Editing a minibinder against ribonuclease VapC

The target is ribonuclease VapC from Pseudomonadota.

Target sequence: MILVDSSIWVDHLRQGDPVLSRLLNEGRVLAHPFILGELALGNLRQRDEILGLLADLPQAVVAREGEVLHFIREHALSGSGIGYVDAHLLAATRLTSGTALWTRDKRLAQTAERLKLHAGVLH

Starting binder: MSILQKLKLYKAKGNGVRRTKQNPGLYEEYLQMIFALLKELEAENPGVTFDYEAEEAEFRRNLQ

Co-folded model of the target and the binder:
Amino acid sequence: MILVDSSIWVDHLRQGDPVLSRLLNEGRVLAHPFILGELALGNLRQRDEILGLLADLPQAVVAREGEVLHFIREHALSGSGIGYVDAHLLAATRLTSGTALWTRDKRLAQTAERLKLHAGVLH
Amino acid sequence: MSILQKLKLYKAKGNGVRRTKQNPGLYEEYLQMIFALLKELEAENPGVTFDYEAEEAEFRRNLQ
């Protein structure tokens, strides 16, 4: 399963992404409530329909507040240049069996690779 | 087709693959749900015609 970050979703919803389309067809895409929240703050056409479809995808395990704070400390994520939502996605990826994180953000990708959570090559 | 219509189709195909992997006895049920959506999309988009044999071949390939 692949947890897909919001930047990839934005690009797909604007112009399509053939890799994301293939993963969707294969049933390999996970959603996360914080990704849906980030997209909801954006400028979406057909907002209710699109968010409803994303909410019906399989969902990653959502880390509790204490679990994320422990994860940040355990892996020394302070000062790594990633945000709190990014830390939530990394924690969710770790908690969800058989899952990797796909992102185009360089800092998040580097952190995910260090933690062995990055999706790698999806071509 | 619109982005929303494409997303509905991708979601239906992906759900069909996951559910049929969990229970192979549901193959025909999910295939017919995908085909029903293809017929709806053809009705909504004059000039769009799907190759139903190719669509089933894709579905089978994704189950392997």

All structures and binding effects here are predictions from computer-modelled interfaces, not measurements.

1. What does Y10F/E58K do to the starting design, our first parent? Binder Y10, in helix 1, lies against target H12, S21 and L24 and hydrogen-bonds to S21, while binder E58, in helix 3, grazes target N25. Prediction: The pair is expected to hurt badly, and the binder can no longer be placed reliably. Phenylalanine lacks tyrosine's hydrogen-bonding hydroxyl, and lysine reverses the charge at position 58, so either edit could be responsible.

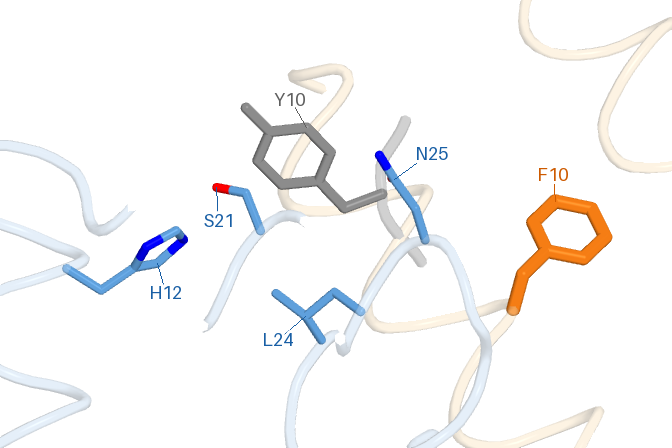
Y10F on the parent's pose, with the old side chain in gray, the new one in orange and target H12, S21, L24 and N25 in blue. These views use one predicted model apiece and draw its polar contacts as dashes; the text follows the consensus of the predictions, so the two can differ.

2. Does L63I matter, given that binder L63, in helix 3, has no consistent contact with the target? Prediction: The edit is computed to be favorable, and this variant becomes the parent. I63 makes no lasting contact either, but binder Y10 now also rests against target N25. The effect may be indirect, as the contacts do not readily explain it.

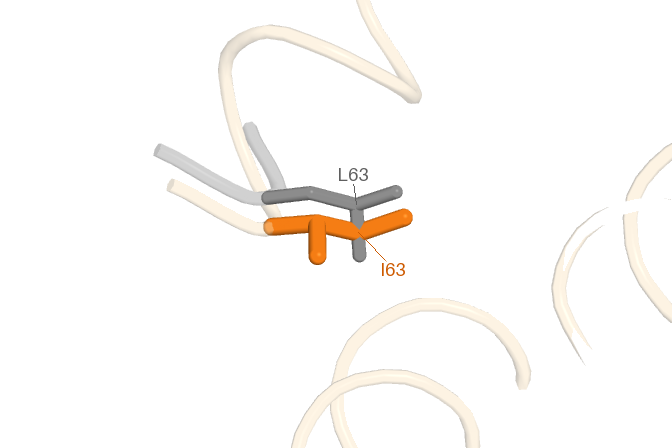
L63I, with no target residue near enough to be drawn.

3. How does K8R/K11D fare? Both binder lysines sit in helix 1 against target L53, and K11 also forms a salt bridge with target D56. Prediction: The combination is predicted to be strongly deleterious, with no dependable binding arrangement. An aspartate facing target D56 would probably be repelled, although the bulkier head of arginine at binder position 8 could share the blame.

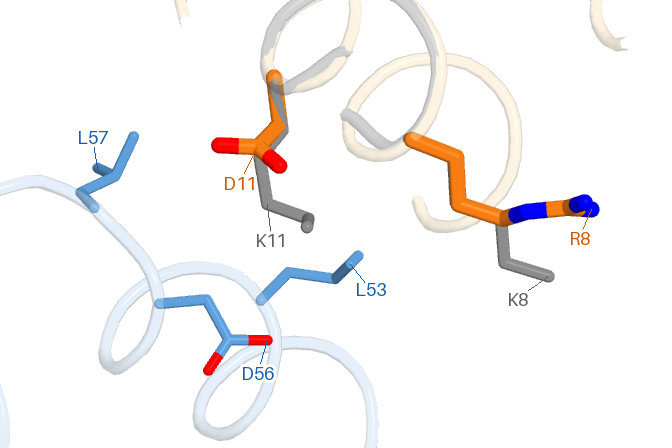
K8R/K11D laid onto the parent's pose, beside target L53, D56 and L57.

4. What follows from E58L alone, at a helix 3 position where the binder's glutamate only brushes target N25? Prediction: This edit is predicted to be very damaging, and no convincing complex emerges. So faint a contact does not explain the loss. The glutamate may support the binder's own fold or charge balance, and its removal could also have mattered in round 1.

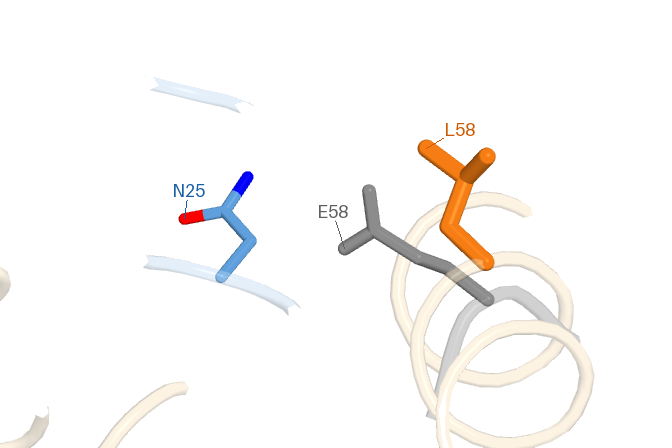
E58L on the parent's pose, near target N25.

5. What happens with I3Q, which puts a polar amide in helix 1 where binder I3 leans on target L13? Prediction: The edit is predicted to be neutral, and the parent is kept. Q3 lightly touches target H12, L13, Q15 and G16, while the salt bridge from binder K11 to target D56 disappears. Several light contacts may roughly make up for what is lost.

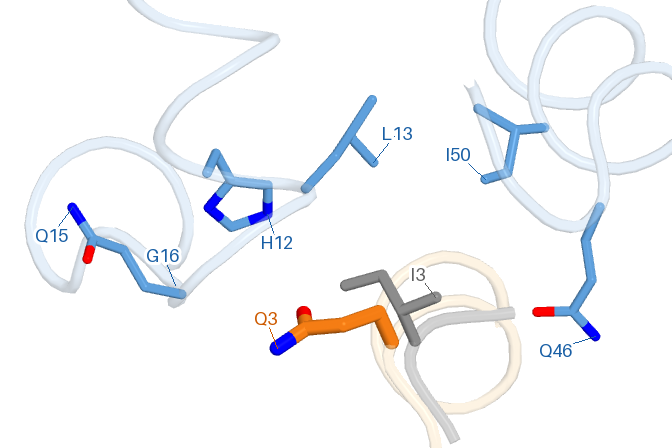
I3Q among target H12, L13, Q15 and G16.

6. How does the interface respond to L7I, which swaps the binder's helix 1 leucine, resting on target L53, for its isomer? Prediction: The swap is computed to be highly unfavorable, leaving the binder's placement uncertain. Both residues are hydrophobic and equal in size, so shape is the likely cause. Isoleucine branches next to the backbone, which changes its reach and suits a helix less well.

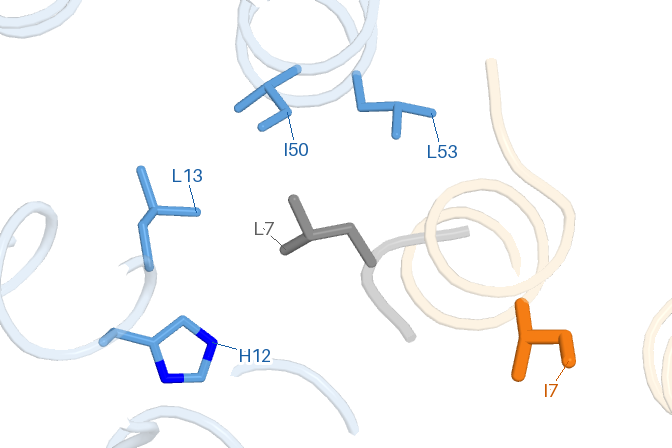
L7I overlaid on the parent's pose, with target H12, L13, I50 and L53.

7. What about K8I, which places a hydrophobic side chain where binder K8, in helix 1, meets target L53? Prediction: It is expected to hurt severely, and no trustworthy bound structure results. A neighboring leucine does not guarantee that any hydrophobic residue will fit. Lysine's long, flexible chain may lie along target L53 with its charge in water, which isoleucine cannot imitate.

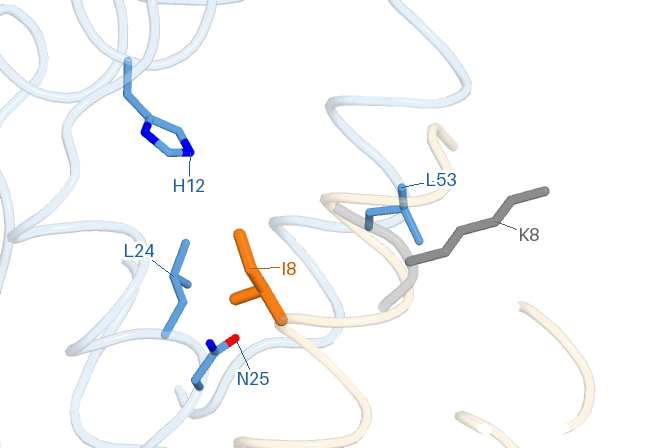
K8I on the parent's pose, with target H12, L24, N25 and L53.

8. Where does Y10I/K11E lead? In the parent's helix 1, Y10 contacts target S21, L24 and N25, while binder K11 touches target L53 and pairs with target D56. Prediction: Together the edits are predicted to be severely damaging, and the interface cannot be modelled with confidence. Isoleucine offers no side-chain hydrogen bond, and glutamate brings a negative charge toward target D56. This round cannot separate the two effects.

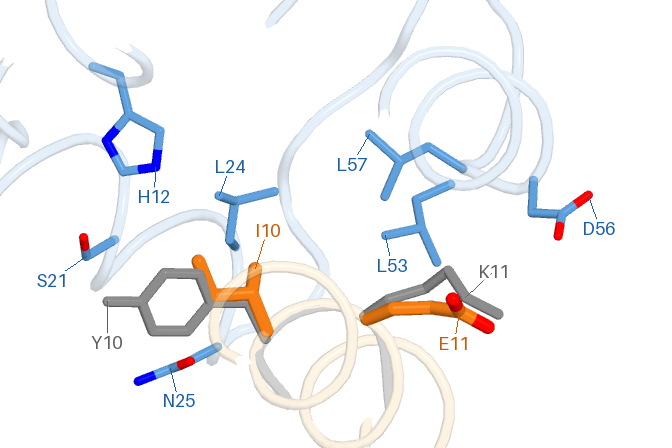
Y10I/K11E on the parent's pose, with target S21, L24, N25, L53 and D56.

9. What is the effect of K11Q/V17S, both in helix 1? Binder K11 contacts target L53 and D56, and binder V17 sits against target E26. Prediction: The double edit is computed to be very unfavorable, with no well-defined docking. Glutamine removes a charge and serine removes nonpolar surface, and this variant alone does not show which matters.

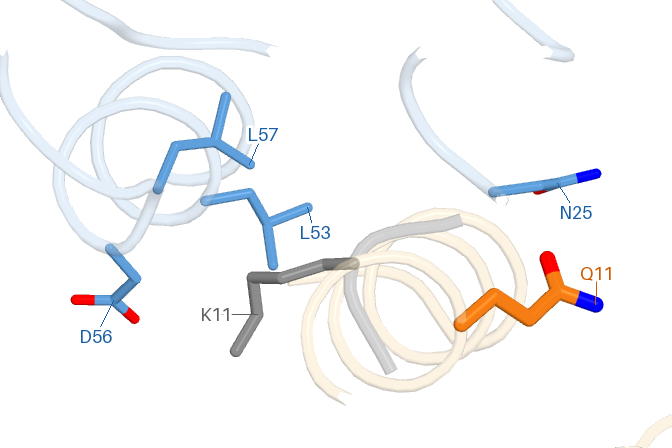
The K11Q edit on the parent's pose, near target N25, L53, D56 and L57.

10. Does I3V make a difference, trimming one carbon from the helix 1 residue that touches target L13? Prediction: The trim is expected to hurt, so it is dropped. V3 still reaches target L13, but binder Y10 loses the contact with target N25 gained in round 2. The smaller side chain may let the helix sit a little differently.

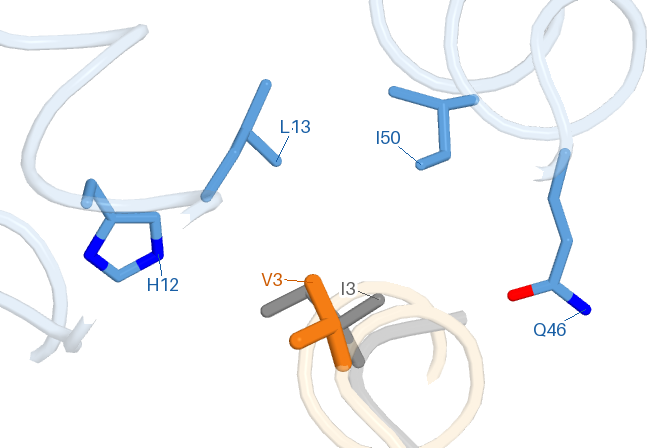
I3V beside target H12, L13, Q46 and I50.

11. What comes of I3Q/K11Q? In helix 1, binder I3 rests on target L13, and binder K11 has its contact with target L53 and its salt bridge to target D56. Prediction: The pair is predicted to be advantageous and joins L63I in the new parent. Q3 skims target H12, L13, Q15 and G16. Binder Q11 hydrogen-bonds to the backbone of target L53 and lies against target L53 and L57. Since I3Q alone is neutral, the gain probably comes from K11Q or from the combination. The salt bridge appears dispensable, which shifts suspicion in round 9 toward V17S.

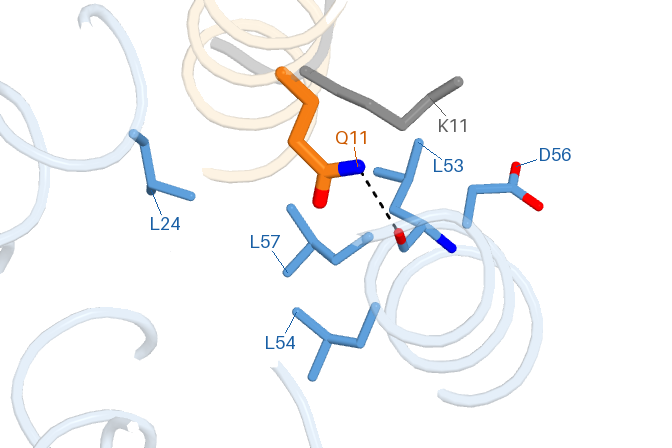
K11Q with target L24, L53, L54, D56 and L57.

12. How does the new parent take K8T/V17L? Along helix 1, binder K8 meets target L53 and binder V17 meets target E26. Prediction: These edits are predicted to be highly deleterious, and the binder finds no clear seat on the target. Threonine is short and branched near the backbone, like the isoleucine of round 7, while leucine may be too large for position 17. Either could account for the result.

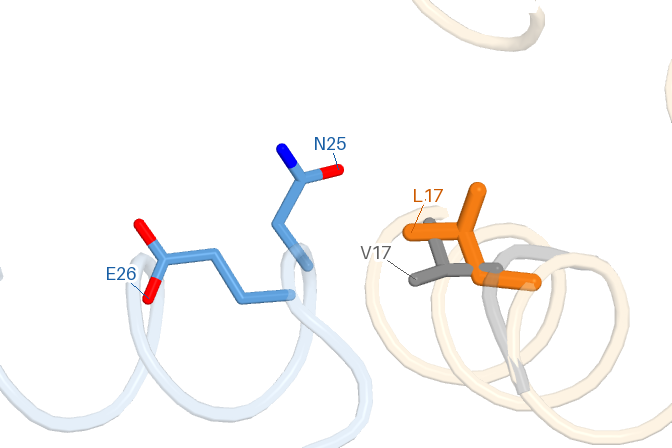
V17L next to target N25 and E26.

13. What does L4V/R18D bring? Near opposite ends of helix 1, binder L4 lies against target Q46 and E49, and binder R18 against target G27 and P58. Prediction: The pair is expected to hurt greatly, with no credible model of the complex. Valine shortens one contact residue, and aspartate both shortens the other and reverses its charge, so either end of the helix might lose its hold.

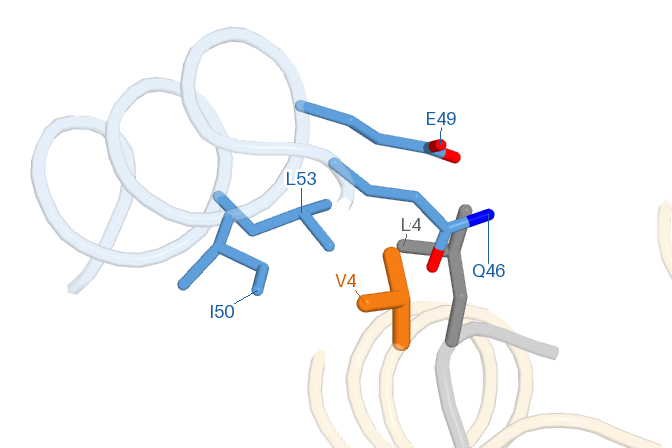
L4V with target Q46, E49, I50 and L53.

14. How does V17N do by itself, offering an amide where the binder's helix 1 valine touches target E26? Prediction: It is computed to be strongly unfavorable, and the binding geometry becomes unclear. Although target E26 is charged, its side chain has a nonpolar stem that valine may cover. Asparagine is also a poor helix former.

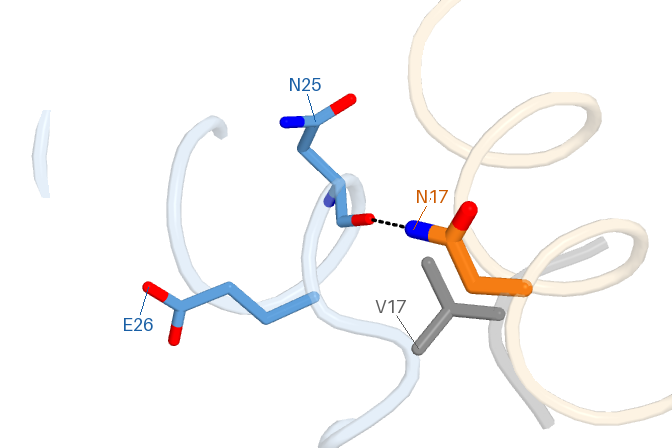
V17N beside target N25 and E26.

15. And L4N, at the helix 1 position where binder L4 contacts the polar target residues Q46 and E49? Prediction: This edit is predicted to be heavily damaging, and no reliable interface forms in the model. Leucine probably rests on the carbon portions of those side chains, a contact that the smaller, polar asparagine would struggle to keep.

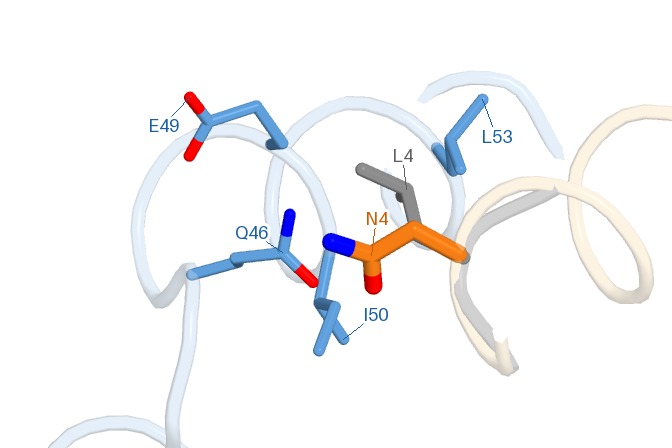
L4N laid onto the parent's pose, among target Q46, E49, I50 and L53.

16. What does L7I do in the current parent, where binder L7 in helix 1 touches target W9 as well as L53? Prediction: Once again it is predicted to be strongly deleterious, leaving the bound position unresolved. The same outcome in two backgrounds strengthens the inference that this site depends on leucine's particular shape.

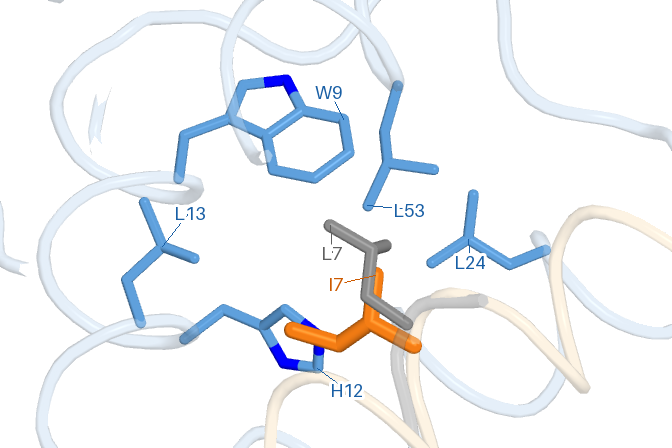
L7I with target W9, H12, L13, L24 and L53.

17. What results from Y10E, which trades the helix 1 aromatic ring lying against target S21 and L24 for an acidic side chain? Prediction: The edit is predicted to be highly beneficial and is carried into the parent. E10 hydrogen-bonds to target H12 and S21 while staying in contact with target S21 and L24. Its carboxylate probably suits the histidine and serine, and its carbon stem the leaner contact with leucine. The gain comes even though binder Q11 loses its hydrogen bond to target L53 and its packing against target L53 and L57.

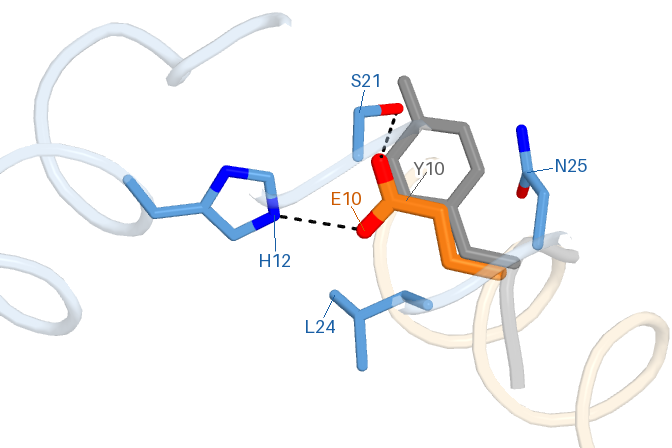
Y10E among target H12, S21, L24 and N25.

18. How does V17D play out, putting an acid in helix 1 where binder V17 rests against target E26? Prediction: It is expected to hurt a great deal, and the modelled binder has no settled position. Repulsion from target E26 is plausible, but uncharged asparagine also fares badly here, so losing valine's compact nonpolar shape may be the common cause.

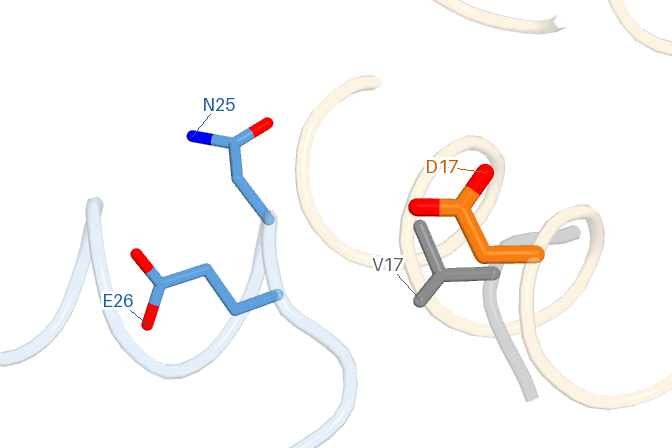
V17D near target N25 and E26.

19. What happens when G14N adds a side chain to helix 1, where binder G14 only just reaches target L24, N25 and G27? Prediction: The addition is computed to be unfavorable, and the parent stands. N14 contacts target L24, G27, V29 and L57, makes a main-chain hydrogen bond with L24, and bonds to the backbone of target R28 and V29. Binder Q11 regains contact with target L53 and L57, and binder N15 bonds to the backbone of target D56, but binder R18 loses target G27. The added contacts do not explain the outcome, though crowding or the cost of burying an amide might.

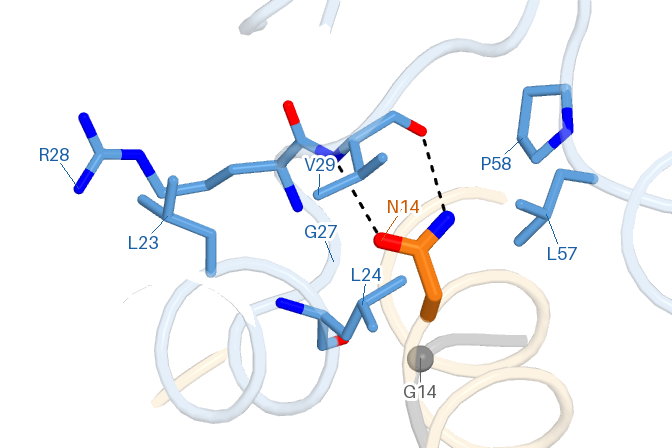
G14N with target L24, G27, R28, V29 and L57.

The best design overall is the one from round 17, carrying I3Q/Y10E/K11Q/L63I. It is predicted to bind far better than the start, and its interface is modelled with confidence.

Final binder: MSQLQKLKLEQAKGNGVRRTKQNPGLYEEYLQMIFALLKELEAENPGVTFDYEAEEAEFRRNIQ

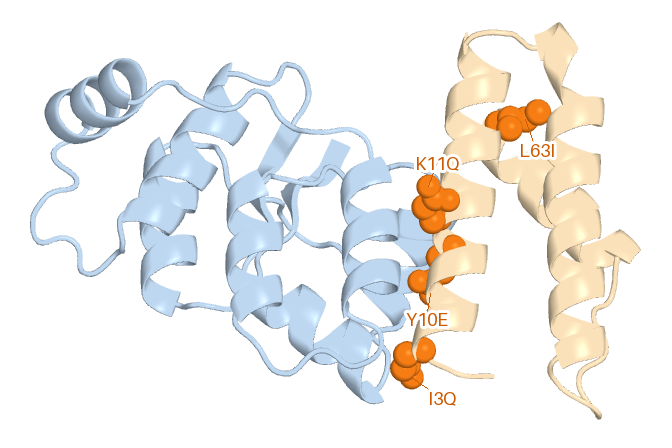
The whole final complex, with the target in pale blue, the binder in pale orange and the side chains that differ from the start as orange spheres.

Against this target, the predictions favor an interface carried by binder helix 1, with N62 from helix 3 adding a contact to target E26. The clearest gain is a glutamate at binder position 10, which hydrogen-bonds to target H12 and S21 while still touching target L24. They also favor keeping binder L4 against target Q46 and E49, binder L7 and K8 against target L53, and the small, nonpolar binder V17 against target E26. Binder K13 touches target N25 and binder R18 touches target G27 and P58, but no single edit tests either.

Binder position 3, beside target L13, R14 and Q15 in the final complex, accepts glutamine or isoleucine better than valine. Position 11 can do without its salt bridge, and position 14 prefers glycine to asparagine. In helix 3, binder E58 and I63 are favored despite little or no direct contact.

The predictions argue against isoleucine at binder positions 7 and 8 and against short polar residues at 4 and 17. Acids at 11 and 18 are also suspect, although they appear only in paired edits. Here, neither a conservative-looking swap nor a longer list of contacts ensures better predicted binding.